# Substitutions in a nanobody against a DUF4325 domain-containing protein

The target is a DUF4325 domain-containing protein from unclassified Elusimicrobiota.

Target sequence: MTDNNDTAARISIREVCGDAPLTGTSGIKIHKLIVSHWAASKSVEVDFAKVRPSPTFLHEAIGRLIGQFPKAEIVAKLRLSGLSALDKKTLNGIVVNQYHALVNAEKLKNRPRIIPKLKE

Starting nanobody, numbered sequentially along the chain: QVQLQESGGGLVQAGGSLRLSCKASGITEPFLIMTWYRQAPGKERELVALIVGEDKTVTVDSVKGRFTISRDNVQNTVYLEMNNLKPEDTAVYYCNASDLYRGLEYWGQGTQVTVSS

Predicted starting complex, target first:
């Protein structure tokens, strides 16, 4: 009802990570910030302007979300900006691989699963 | 504005085939993820198949080997080819398009598939 629930939080990779290499550790840091904002009912924009993320960074920061949250929730609560065309290709490949892995993992469990929507 | 238009539904006998189409209009680039869902009366909506990027597909076990998802990025259309249809496949089939980068999601209005014994 109020604009507070519609306010997006913005994560600047450059501001959060500074000049540090954008690797797995910094990717985990961004992942935790995204999840923290979502827990506070804020959508998140992650701004990749003027940074060079490694594939491992993209996997840990963004790709890992696919295994943890339903697609509809990620799309509703996440926006990504400032990625180069090359980095988008890398991230698209990670997204594809994560959905493949998600379906294979559900087959191996061989039992009904409660989808992680209970925190919503 | 972006619109998704499903077509190809209808009434078919068990063992028959249908091809659903979902044409996206008002777009300048293909969506990353195209998905077919279905919903039978009194049931929750369920995932049927999705395609990510050009040709990486995921299909749920209940329709694996019978349904195939594909896309044509020139025509901005996604397809669901349904073979060896069974009465339990009776549902409204919904097309969904997702753009992770801009946080956008679009739904078609659905197309009815009815499989008679």

All structures and effects on binding described here are computational predictions, not measurements.

## Y101L

In the nanobody's CDR3, Y101 lies against target L80, L83, K88, L91 and N92. It pairs backbones with L80 and hydrogen-bonds to N92 and the K88 backbone. With leucine here, predicted affinity decreases.

L101 keeps only the packing against target L80 and K88, probably because it cannot span the surface a ring covers. The starting sequence remains the working design, on which each variant is built until one outperforms it.

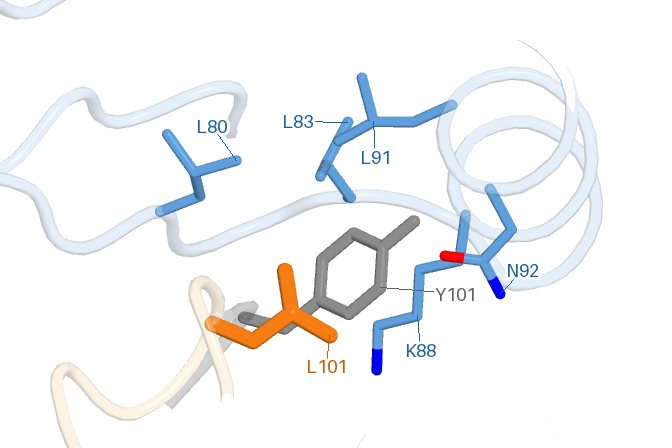
Y101L beside target L80, L83, K88, L91 and N92, with the old side chain gray, the new one orange and target residues blue. Dashes in these pictures mark polar contacts in a single prediction; some don't hold up in repeat predictions, and the text doesn't count them.

## V52D and L104N

V52 in CDR2 rests on target V95 and V96, while L104 in CDR3 grazes target V75. This variant is expected to be a much weaker binder.

No reliable bound structure emerges. Burying a charged aspartate against valines is a plausible cause, though L104N may contribute.

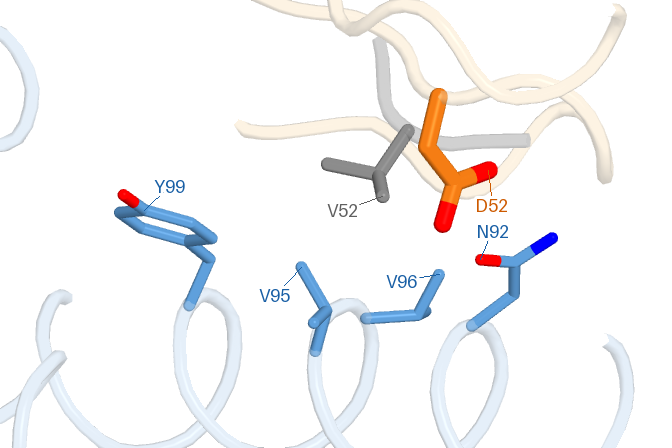
V52D overlaid on the working design's pose, near target N92, V95, V96 and Y99.

## T57Y and Y101A

T57 in CDR2 only brushes target H100, whereas Y101 fills the patch around target L80 and L91. The modelled interaction gets much weaker.

Y57 finds no lasting partner, and A101 hardly reaches target L80, L91 and N92. As with Y101L, losing the ring is the likely problem.

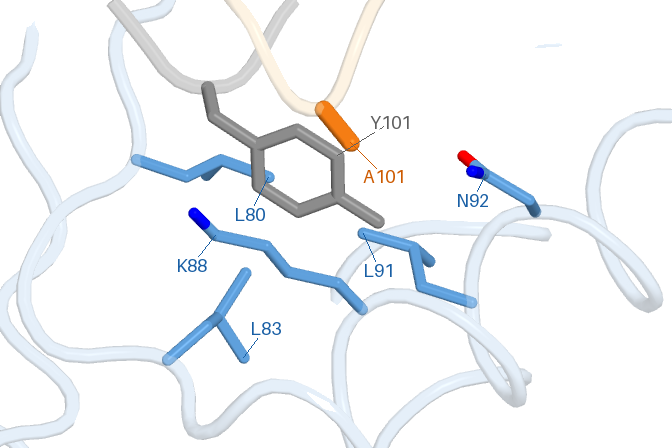
Y101A with target L80, L83, K88, L91 and N92.

## L32F and Y101F

L32 in CDR1 sits against target N92 and V95. It gains a ring, while Y101 gives up its hydroxyl. Predicted affinity is essentially unchanged, and neither substitution is kept.

F32 touches the same residues as leucine. F101 loses tyrosine's hydrogen bonds but still covers target L80, L83, K88 and L91, and binder L100 takes over the backbone pairing with L80. The ring seems to matter more than the hydroxyl, although L32F could be masking a loss.

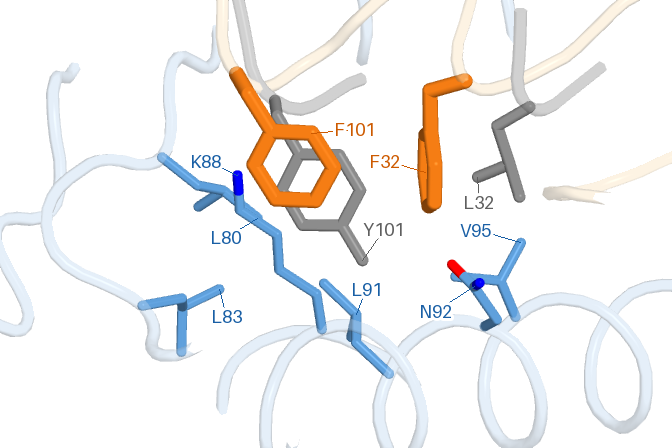
Y101F and L32F with target L80, L83, K88, L91, N92 and V95.

## Y101H and R102G

Y101 trades its contact-rich ring for a smaller, more polar one, and neighboring R102, which skims target R79, loses its side chain. The pair underperforms badly in silico.

The nanobody cannot be placed with confidence. Histidine may suit the leucine-rich patch poorly, and glycine may loosen the loop.

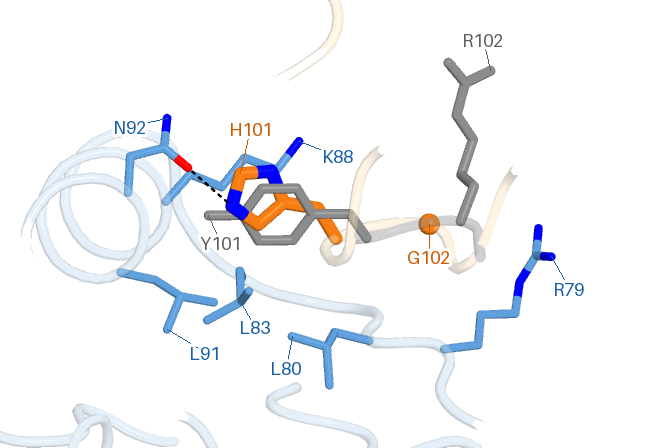
Y101H and R102G with target R79, L80, L83, K88, L91 and N92.

## I33M and Y101N

I33 in CDR1 contacts target K71 and Y99, and Y101 lies across the target's leucine patch. These substitutions are expected to hurt greatly.

M33 retains isoleucine's partners, but N101 makes only glancing contact with target R79, L80 and K88. Binder V58 also loses target V103. The small, polar asparagine is the likelier culprit.

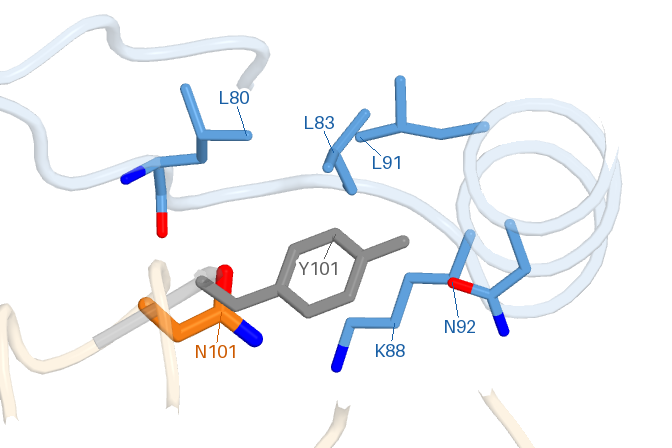
Y101N among target L80, L83, K88, L91 and N92.

## Y101G

Glycine removes the whole side chain that meets target L80, L83, K88, L91 and N92. Predicted affinity decreases sharply.

There is no dependable pose to inspect, but this lone substitution confirms the position's importance in the model. Lost packing and a floppier backbone probably both contribute.

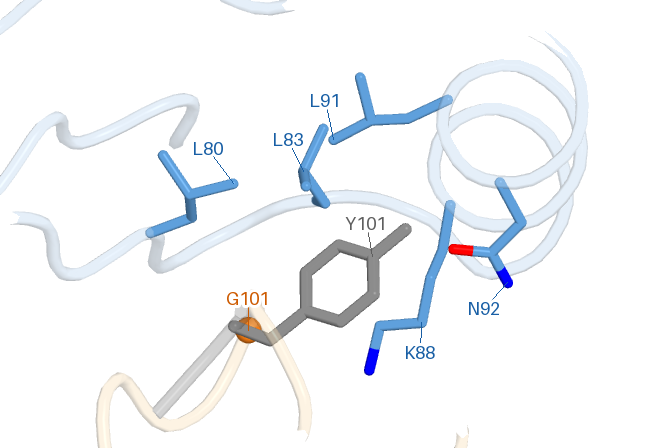
Y101G near target L80, L83, K88, L91 and N92.

## L50V and K56Y

In CDR2, L50 leans on target Y99 and K56 on target V96. The modelled interaction becomes far weaker.

The shorter V50 no longer reaches the target, while Y56 keeps target V96 and adds H100. Binder L100 gains a backbone bond to target L80, but Y101 loses its bond to K88. Losing the contact with target Y99 may be costly, though the substitutions cannot be judged separately.

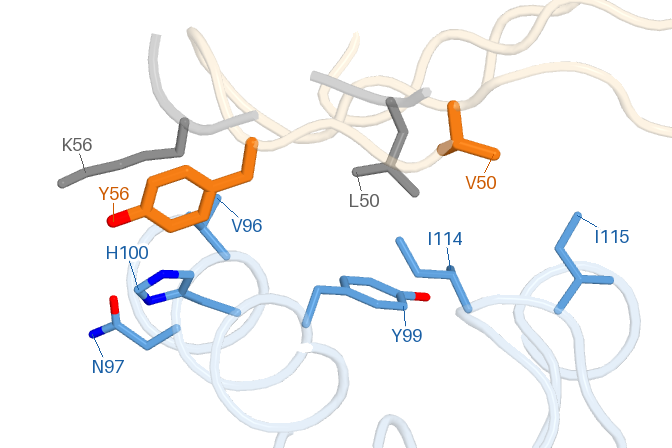
K56Y and L50V with target V96, N97, Y99, H100, I114 and I115.

## S98N and G103F

In CDR3, S98 hydrogen-bonds to target K71, and G103 lightly touches target V75, L78 and R79. The result is expected to be a far weaker binder.

N98 exchanges the K71 bond for packing on V75, and F103 spreads over target S43, K77, L78 and R79. Meanwhile, binder I33 loses K71, and Y101 loses L91 and its K88 hydrogen bond. The new contacts appear to displace more valuable ones.

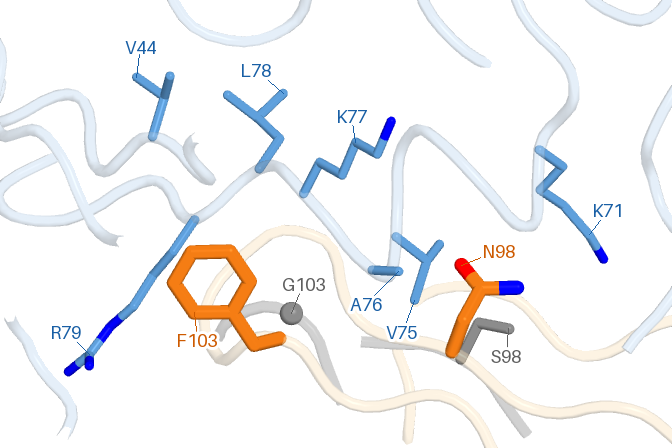
G103F and S98N with target V44, K71, V75, A76, K77, L78 and R79.

## L100I

L100 in CDR3 sits loosely among target I74, L78, R79, L80 and V95. Isoleucine outperforms it in silico, and this variant becomes the working design.

I100 packs against target L80 and pairs with its backbone. Branching nearer the main chain favors an extended conformation, which may help beside this target strand. The same backbone bond appears in poorer variants, so side-chain fit probably matters too.

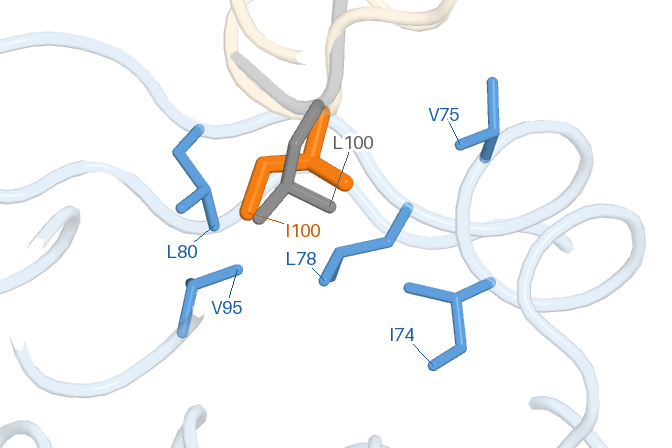
L100I with target I74, V75, L78, L80 and V95.

## L50G and G103E

L50 loses the side chain that meets target Y99, and G103, at the edge of target V75, L78 and R79, gains an acidic one. Predicted affinity decreases steeply.

No trustworthy pose results. A gap beside target Y99, crowding at binder position 103, or both could be responsible.

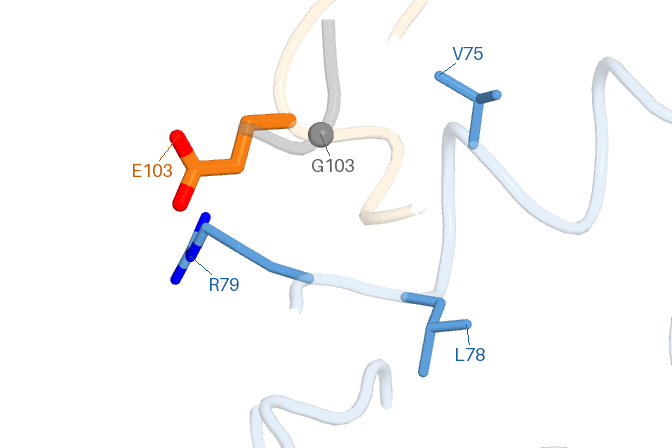
G103E overlaid on the working design's pose, near target V75, L78 and R79.

## I33L and V58A

In the working design, I33 touches target K71, and V58 in CDR2 nestles against target Y99, H100 and V103. This variant underperforms by a wide margin in silico.

The nanobody shifts. L33 adds target Y99, but A58 holds only V103. Hydrogen bonds from binder Y37 to target K71 and from the T57 backbone to H100 disappear, as does V52's contact with V95. Alanine may be too small to seat CDR2 on this helix, though I33L could share the blame.

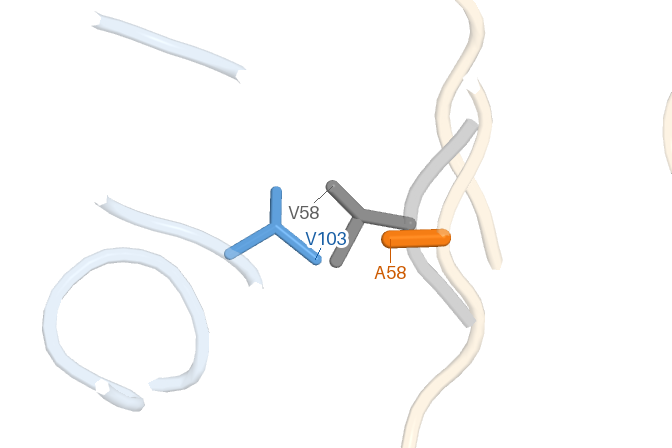
V58A beside target V103, with the previous binder overlaid on the new pose.

## V58S and I100V

V58, against target Y99, H100 and V103, turns polar, while I100, against target L80, gets shorter. The combination is expected to hurt substantially.

S58 retains only H100, and V100 gives up L80 for target V75. Binder I33 and Y101 gain contacts, but Y37, L50 and V52 lose theirs with target K71, Y99 and V95, respectively. Reduced hydrophobic bulk at either site could explain the result.

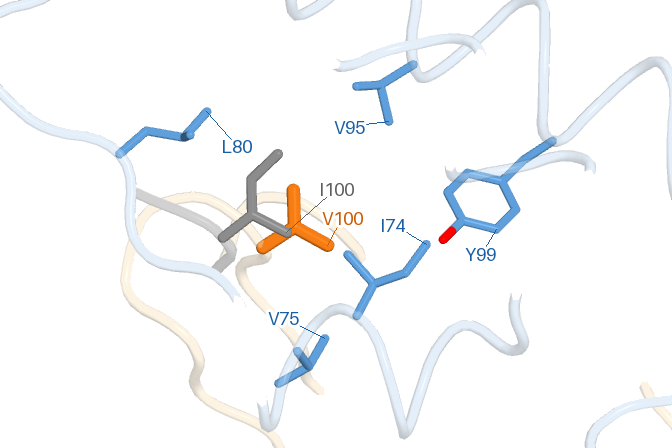
I100V with target I74, V75, L80, V95 and Y99.

## N96G and G103S

N96 in CDR3 hydrogen-bonds to target K71, and G103 lies just within reach of target V75, L78 and R79. The modelled interaction gets considerably weaker.

S103 bonds to the V75 backbone, but G96 makes no stable contact. Binder Y37 also releases K71, and V52 loses V95. Stripping polar partners from the lysine is a plausible cause, although position 103 may also need glycine.

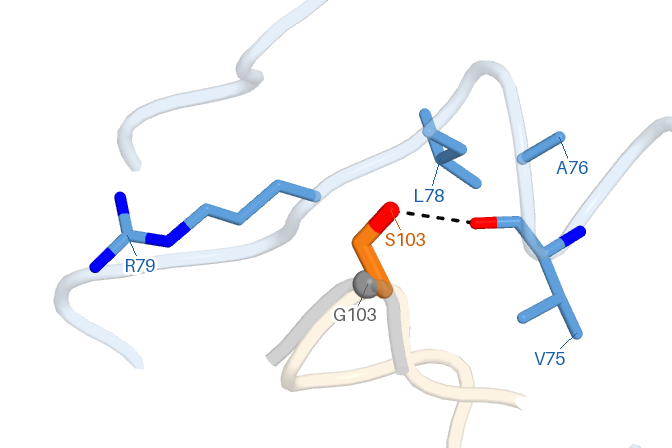
G103S with target V75, A76, L78 and R79.

## L32D and E105D

L32 now only grazes target N92, while E105 in CDR3 forms a salt bridge with target K71 and touches A72. Predicted affinity increases, and both substitutions enter the working design.

D32 hydrogen-bonds to N92. The shorter D105 gives up the salt bridge and rests on target V75, and binder V52 loses V95. A polar partner for N92 may outweigh these losses, but neither substitution can be credited alone.

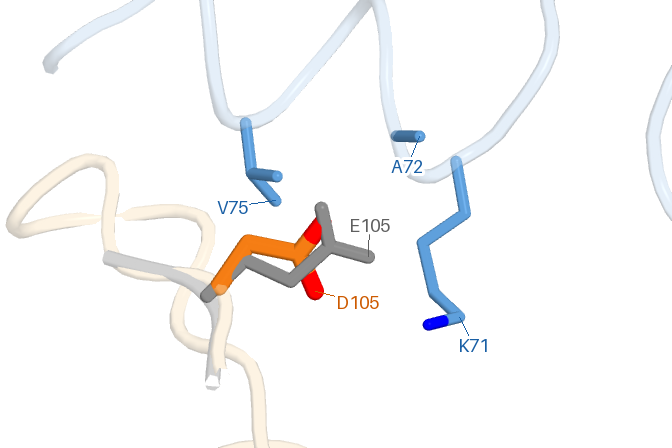
E105D with target K71, A72 and V75.

## F31P and D32N

In CDR1, F31 has no persistent contact, and D32 bonds to target N92. This variant is expected to be a stronger binder, and both substitutions are carried forward.

P31 also stays off the target, and N32 preserves the hydrogen bond, so the local contacts do not explain the gain. Elsewhere, binder V52 regains target V95 and I100 reaches L91. Proline may stiffen the loop, or a neutral amide may be easier to bury than a carboxylate.

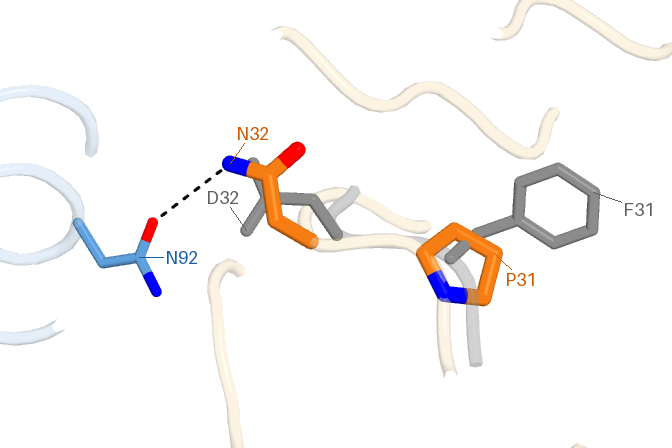
D32N and F31P with target N92.

## The resulting design and what the target favors

The best design carries F31P, L32N, L100I and E105D. It far outperforms the start in silico, and its interface is predicted with confidence.

Final sequence: QVQLQESGGGLVQAGGSLRLSCKASGITEPPNIMTWYRQAPGKERELVALIVGEDKTVTVDSVKGRFTISRDNVQNTVYLEMNNLKPEDTAVYYCNASDIYRGLDYWGQGTQVTVSS

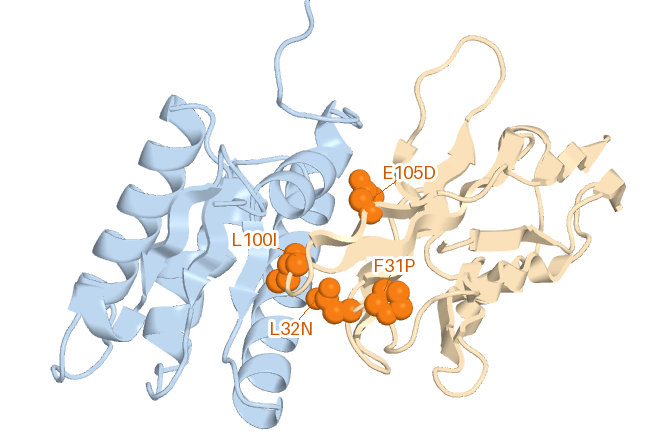
The final complex, with the target pale blue, the binder pale orange and side chains that differ from the start as orange spheres.

The predictions favor a large aromatic side chain at binder position 101, covering target L80, L83, K88 and L91. Tyrosine serves, and phenylalanine appears tolerable. Beside it, they favor isoleucine at 100, against target L80 and L91.

Other preferences rest on paired substitutions and are less certain. The better designs keep hydrophobic L50, V52 and V58 against the target helix from V95 to V103, and surround target K71 with hydrogen bonds from Y37, N96 and S98. A salt bridge from position 105 seems dispensable. A small polar residue at 32 suits target N92, with asparagine next to proline at 31 faring best.

The predictions argue against small or nonaromatic residues at 101, a negative charge at 52, smaller side chains at 50 or 58, and removing the hydrogen bonds at 96 or 98. Glycine is the safer choice at 103, since every variant that replaces it fares much worse, even when it adds contacts.